Interviewer: What is the target?

Designer: An mRNA interferase from the Patescibacteria group, possibly just one domain of it. Our binder is a nanobody. Every structure and outcome here is computed, so the rankings reflect modelled binding rather than measurement.

Interviewer: Here are the starting sequences, numbered sequentially rather than by an antibody scheme.

Target: MKPGDIWIVHIPELGTHEQSGVRPAVIVASVTKTIVTIIPCTSNKAALRFPFTLSITPTEKNGLTSTSIALIFHIRAIDTSLLKKKAGELSKKDFASIKKEARKLIG

Nanobody: QVQLQESGGGLVQAGGSLRLSCAASGSNFSGALMGWYRQAPGKQREFVAISARLLRRYAGSVKGRFTISRDNAKNTVYLQMNSLEPEDTAVYYCNVFTMSGDYWGQGTQVTVSA

In silico complex, binder last:
Amino acid sequence: MKPGDIWIVHIPELGTHEQSGVRPAVIVASVTKTIVTIIPCTSNKAALRFPFTLSITPTEKNGLTSTSIALIFHIRAIDTSLLKKKAGELSKKDFASIKKEARKLIG
Amino acid sequence: QVQLQESGGGLVQAGGSLRLSCAASGSNFSGALMGWYRQAPGKQREFVAISARLLRRYAGSVKGRFTISRDNAKNTVYLQMNSLEPEDTAVYYCNVFTMSGDYWGQGTQVTVSA
């Protein structure tokens, strides 16, 4: 698991009346062997109206099945036990765009 | 099911102030973005302000004049609007966005007279 990978993750706080908080996430950085920084994604295209969001188009390499919106404002550290399955890898261009937008959160 | 109740709109003279409130009810607010949008007659709905846990953002046209705030205990978001201008006249809509839903209020009219 490395920066730019796409993993399926379980984020329980997102699974209210939905049956699960299972969703794709972009791996941003490995902090320790058990802690990783991620950006979760949603298929809800209405998210694009918010700042700190980017659309990711599916490719064979990234493993996404539909257009996914990276919710960069939800960047967070999680335990690696919440990583369920590797879906694929972002292109260098897509990952660079995500990192550029994420840097804006820091100011 | 999410229900949103806006209040605080009205008629005010240019230079005046109003405070809008939006109370949200329901069970799906963890991690929610709460915010305000507006729609002037004949125009598309436009972004005004959003609040998330430690993030606040404003449209350029209202920055420095409007302040969004949030009371998580009451599930309520506020918009303090100062130095109002006639161009701020619009219906103001509360919005709550969650990972699973996108909810809008009915809107409250704000009219700023010259």

Where do they meet?

Designer: Around the target's F50, P51, F52 and F73, a hydrophobic surface met by CDR1 and CDR2. CDR3 reaches the target's helical A46 and A47, and a patch including R23, P40 and L71. The nanobody's Y37, N95 and D102 engage the target's R49.

Interviewer: Each candidate modifies the reference, our best design so far. Take T98Y/S100W in CDR3. T98 grazes the target's N44, and S100 its T16.

Designer: It ranks worse, and the model cannot place it confidently. Two large aromatics may crowd a loop that held small polar residues.

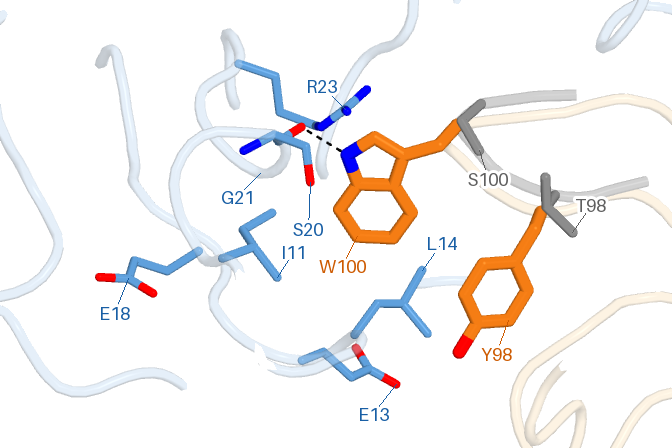
T98Y/S100W near the target's E13, L14 and R23, with old side chains gray, new ones orange and target residues blue. The close-ups each come from a single predicted structure, whose polar contacts are dashed; the text counts only contacts that most of the models share.

Interviewer: What about L33Q/D102E? L33 in CDR1 rests on the target's F50 and F73, while D102 in CDR3 forms a salt bridge with its R49.

Designer: The pair is predicted to be harmful, with no reliable pose. Glutamine may be too polar for those rings, or glutamate too long for the bridge.

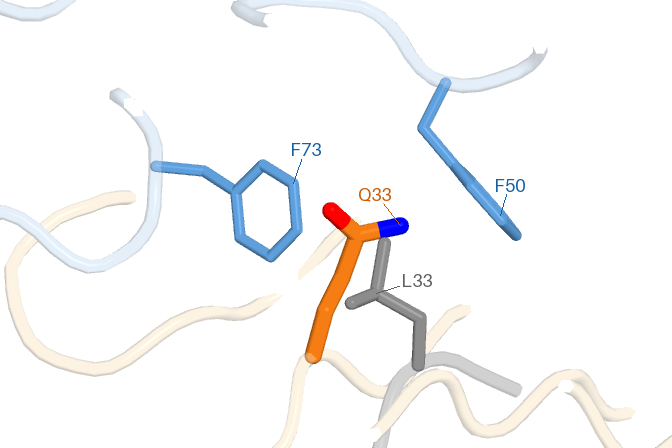
L33Q beside the target's F50 and F73.

Interviewer: And G31D/L33V/R56I? In CDR1, G31 brushes the target's H74 and L33 meets F50 and F73. R56 in CDR2 has no lasting contact.

Designer: This ranks far better and becomes the reference. D31 gains a salt bridge with the target's R76 and a backbone hydrogen bond to H74. V33 keeps both rings, I56 stays uninvolved, and the nanobody's M99 loses the target's L14. The new charge pair is the likeliest explanation, though it isn't isolated.

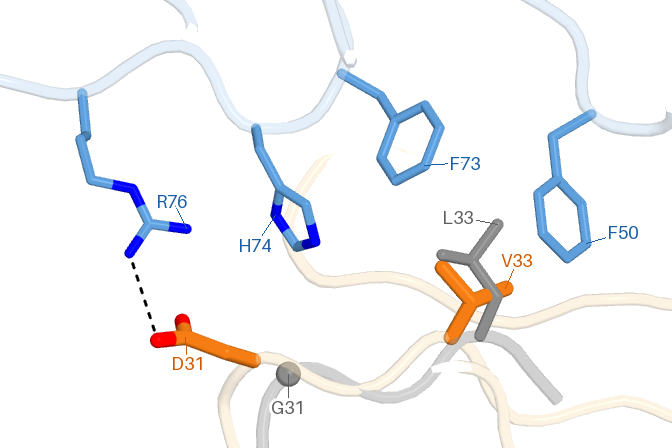
G31D/L33V with the target's F50, F73, H74 and R76.

Interviewer: Consider R57F/M99W. R57 in CDR2 lies against the target's P51. M99 in CDR3 contacts E13, R23, P40, L71 and H74, with backbone hydrogen bonds to E13 and T42.

Designer: They are predicted to be helpful, and both carry forward. F57 stays on P51. W99 loses those hydrogen bonds but covers I11, L14, R23, P40, L71 and H74. Elsewhere, the nanobody's R53 settles against R76, and D31 nears the like-charged E13. Aromatic rings may fill these surfaces more fully.

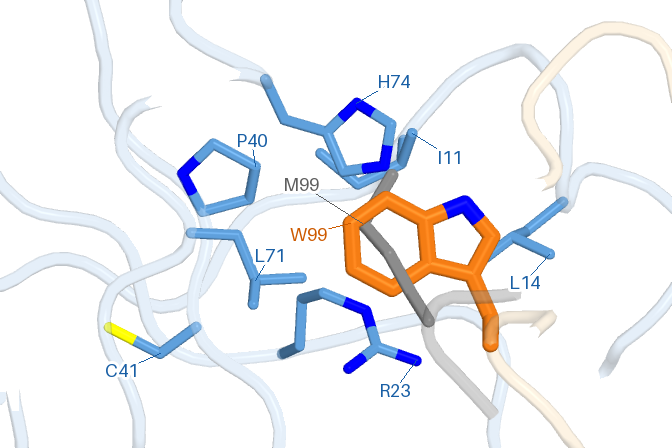
M99W among the target's I11, L14, R23, P40, L71 and H74.

Interviewer: How does R53P/L54I/F97I fare? In CDR2, R53 hydrogen-bonds to the target's I75 backbone and lies against R76 despite their shared charge, while L54 skims F73, I75 and L105. F97 in CDR3 covers N44, A46, A47 and F50.

Designer: Far worse, with no trustworthy placement. Proline could distort CDR2 and cannot supply arginine's hydrogen bond, while isoleucine lacks F97's broad face.

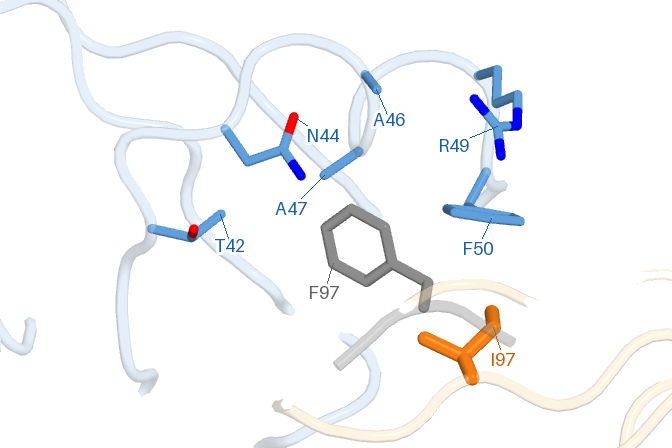
F97I by the target's N44, A46, A47 and F50.

Interviewer: Then D31T/L55F/D102E? D31 engages the target's H74 and R76, near E13. L55 in CDR2 touches P51 and F52, and D102 pairs with R49.

Designer: The prediction is strongly harmful, and the docking is uncertain. Threonine cannot form D31's salt bridge, which may matter alongside the added bulk at 55 and 102.

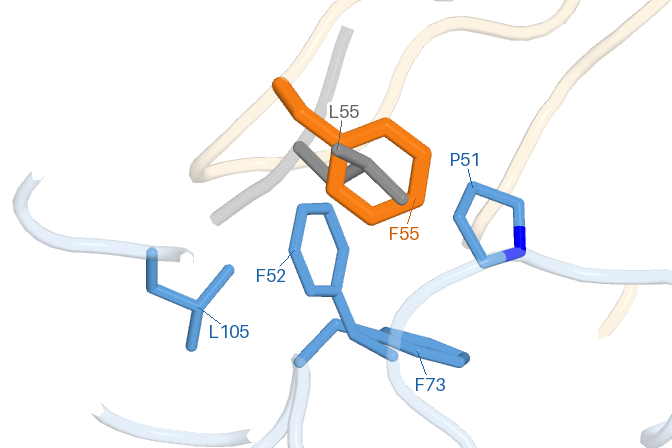
L55F near the target's P51, F52 and F73.

Interviewer: What of D31P/D102Y, replacing the aspartates paired with the target's R76 and R49?

Designer: It ranks far worse, without a convincing complex. Both negative charges disappear, plausibly leaving those arginines poorly matched. Proline also constrains the CDR1 backbone.

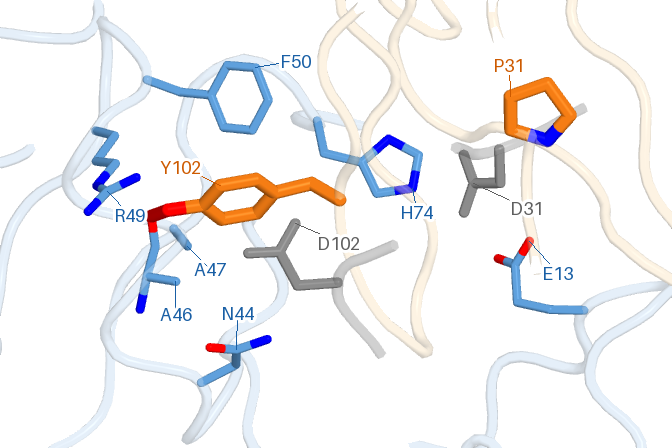
D31P/D102Y with the target's E13, R49 and H74.

Interviewer: Take L55M/N95T/D102N. L55 sits on the target's P51 and F52. In CDR3, N95 hydrogen-bonds to R49 and D102 pairs with its charge.

Designer: These are predicted to be very harmful, and no dependable pose emerges. Asparagine keeps aspartate's size without its charge, and threonine has less reach than N95. I suspect weakened support for R49, but L55M could contribute.

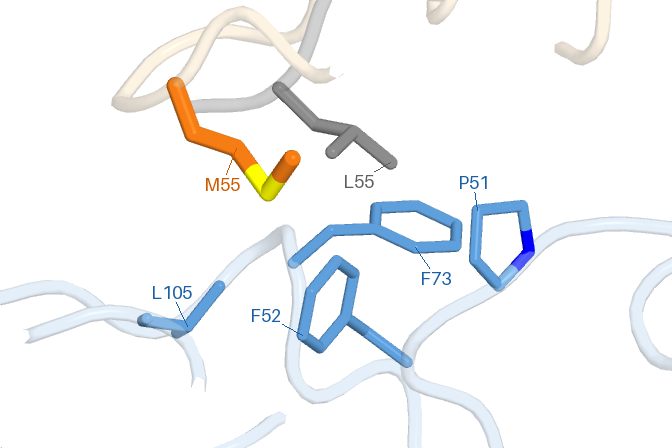
L55M near the target's P51, F52 and L105.

Interviewer: And N28D/A52L/I56R? A52 in CDR2 touches the target's F73. Neither N28 in CDR1 nor I56 has a steady partner.

Designer: That ranks better and becomes the reference. D28 lies against the target's L14 and hydrogen-bonds to its backbone. L52 spans P51 and F73, while the restored R56 makes no lasting contact. The nanobody's D31 now presses on H74, R53 trades packing on R76 for a hydrogen bond to H74, and F57 reaches F52, though I50 loses F50. Fuller hydrophobic coverage and the extra CDR1 attachment could both help.

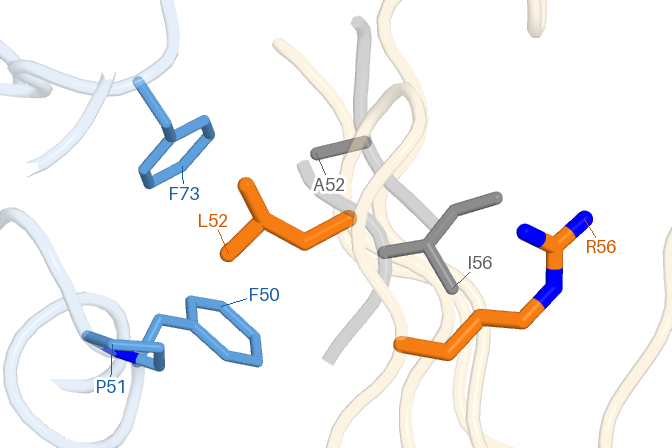
A52L/I56R with the target's F50, P51 and F73.

Interviewer: What about L52E/L55Y/W99H? L52 meets the target's P51 and F73, L55 meets F52, and W99 covers E13, R23, P40, L71 and H74.

Designer: It ranks far worse, and the model finds no convincing fit. Glutamate would put a charge on a greasy surface, tyrosine adds bulk, and histidine offers a smaller, more polar ring. Any could be responsible.

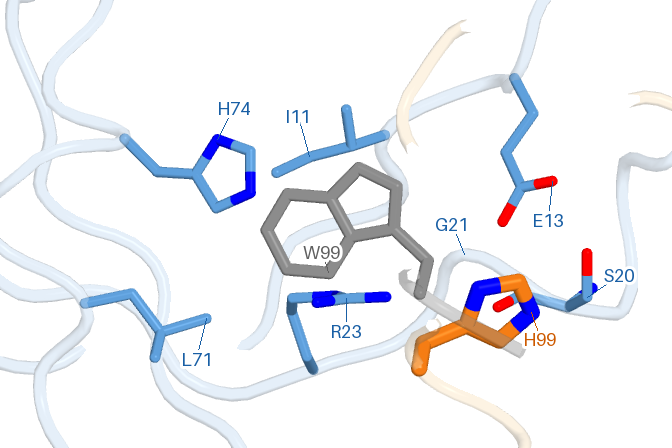
W99H among the target's E13, R23, L71 and H74.

Interviewer: Suppose we use L52W/F97W/W99H. L52 and W99 have those same partners, and F97 rests on the target's N44, A46, A47 and F50.

Designer: The set is predicted to be very harmful, leaving the placement unresolved. Tryptophan may be oversized at 52 or 97. W99H recurs, but again in company, so its share is unknown.

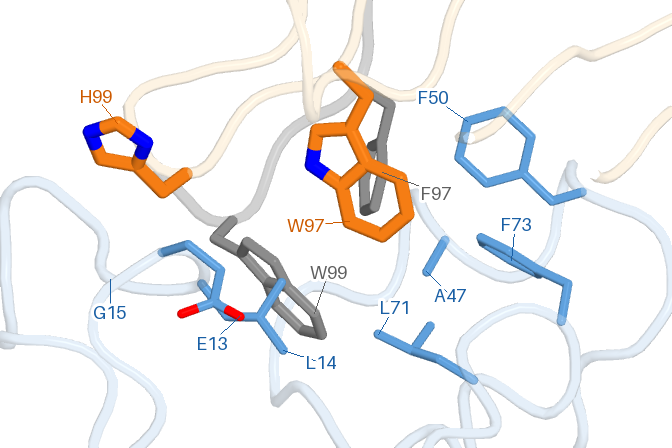
F97W/W99H near the target's E13, A47, F50 and L71.

Interviewer: How about D28N/F57K/W99M? D28 holds the target's L14, F57 covers P51 and F52, and W99 occupies the patch around P40.

Designer: This candidate ranks far worse. N28 only grazes L14 and G15, and K57 has no steady contact. M99 still fills much of the patch and makes a backbone hydrogen bond to R23. The nanobody's R53 loses its bond to H74, and F97 loses N44. Weaker attachment through CDR1 and CDR2 may explain the drop.

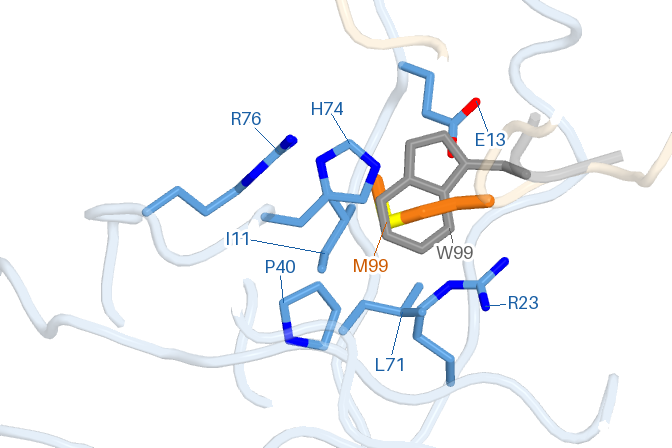
W99M with the target's I11, R23, P40, L71 and H74.

Interviewer: And L55R/F57D? Both original residues touch the target's F52, and F57 also covers P51.

Designer: They are predicted to be strongly harmful. R55 still reaches F52, but D57 scarcely meets P51. The nanobody's I50 gains F50 and F97 gains F73, while the R53 bond to H74 and F97's contact with N44 disappear. A short, charged side chain probably covers this hydrophobic surface poorly.

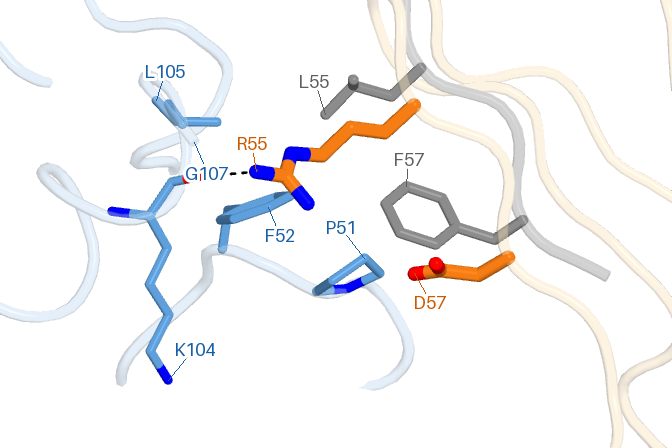
L55R/F57D near the target's P51, F52 and L105.

Interviewer: Consider V33T/R53P. V33 contacts the target's F50 and F73. R53 lies on F73 and hydrogen-bonds to H74, near R76.

Designer: The ranking is far worse, with no credible pose. Threonine keeps valine's shape but brings a hydroxyl to an aromatic surface, and proline may bend CDR2. Their effects can't be separated.

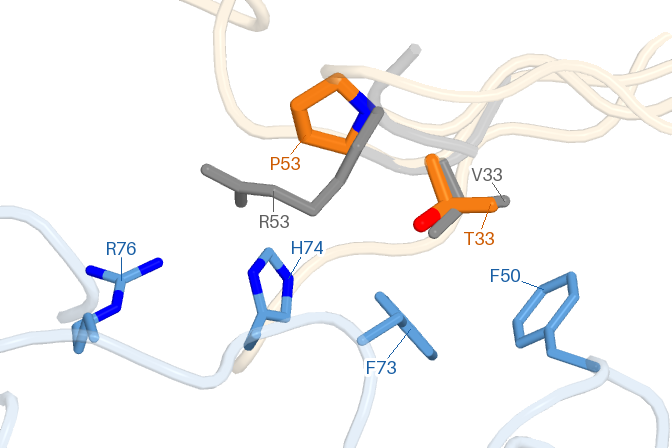
V33T/R53P with the target's F50, F73, H74 and R76.

Interviewer: What happens with S27T/D31E/F57Y? S27 in CDR1 has no regular partner. D31 engages the target's H74 and R76, and F57 its P51 and F52.

Designer: Conservative as they look, they rank far worse. T27 stays uninvolved and Y57 keeps both partners. E31 retains the salt bridge and touches L14, but loses H74. Contacts shift elsewhere: the nanobody's Y37 loses its hydrogen bond to R49 and gains F50, V33 loses F50, L52 moves from P51 to H74, and F47 reaches P51. The longer acid or the added hydroxyl may displace the interface.

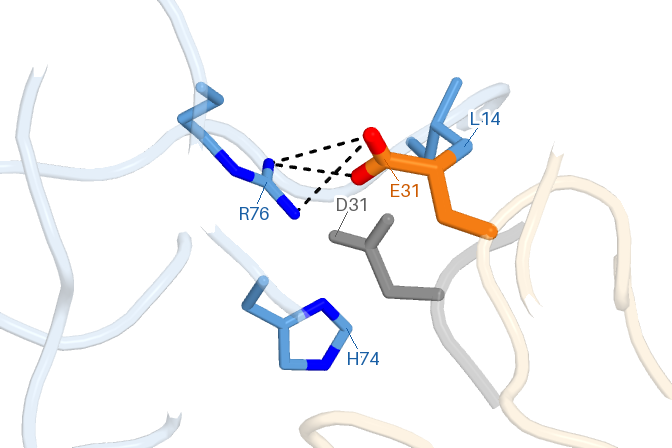
D31E with the target's L14, H74 and R76.

Interviewer: And S27N/D31E/R53M? S27 has no steady contact, D31 holds the target's H74 and R76, and R53 meets F73 and H74, close to R76.

Designer: It ranks worse. N27 finds no partner, E31 keeps only the salt bridge, and M53 keeps only F73. Removing the positive charge near R76 apparently doesn't make up for losing both hydrogen bonds to H74.

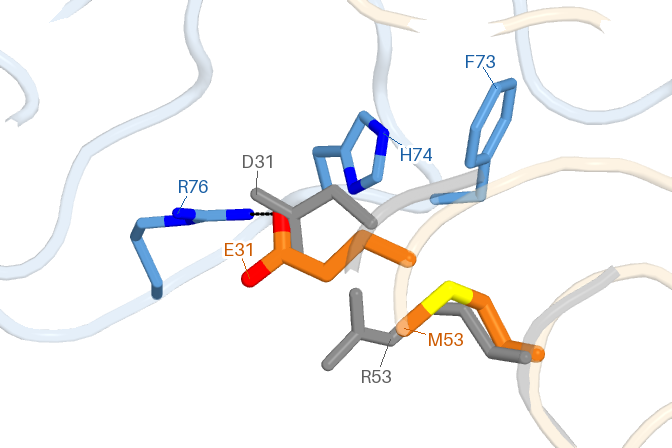
D31E/R53M beside the target's F73, H74 and R76.

Interviewer: Which design comes out best overall?

Designer: The one carrying N28D/G31D/L33V/A52L/R57F/M99W, with position 56 back to arginine. It ranks far better than the start, and its predicted interface is moderately confident.

Final nanobody: QVQLQESGGGLVQAGGSLRLSCAASGSDFSDAVMGWYRQAPGKQREFVAISLRLLRFYAGSVKGRFTISRDNAKNTVYLQMNSLEPEDTAVYYCNVFTWSGDYWGQGTQVTVSA

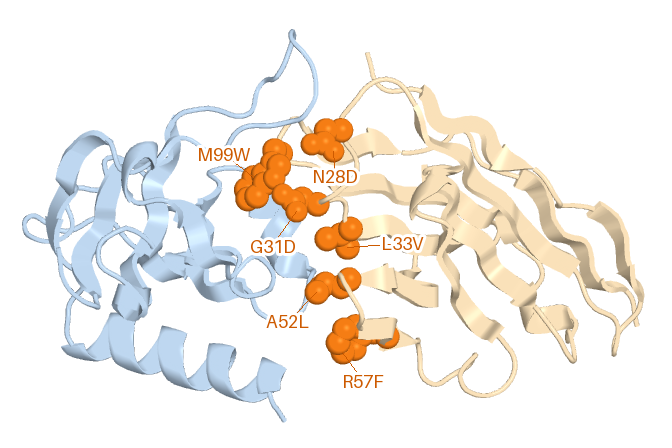
The whole final complex, with the target pale blue, the nanobody pale orange and side chains differing from the start as orange spheres.

Interviewer: So what does this target want from a binder?

Designer: The predictions favor hydrophobic cover for the target's F50, P51, F52 and F73, supplied by the nanobody's V33, I50, L52, L55 and F57. In CDR3, they favor phenylalanine at 97 over the target's A46 and A47, and tryptophan at 99 against its R23, P40 and L71.

They also favor short acids: D31 for the target's R76, D102 for its R49 with help from Y37 and N95, and D28 for its L14 backbone. The nanobody's D31 and R53 both hold the target's H74, a contact glutamate at 31 loses despite keeping the salt bridge.

They disfavor removing or lengthening the acids at 31 and 102, introducing polar or charged groups over the hydrophobic surface, proline at 31 or 53, and bulky rings at 98 and 100. Since the substitutions came in groups, these preferences remain inferences about each position.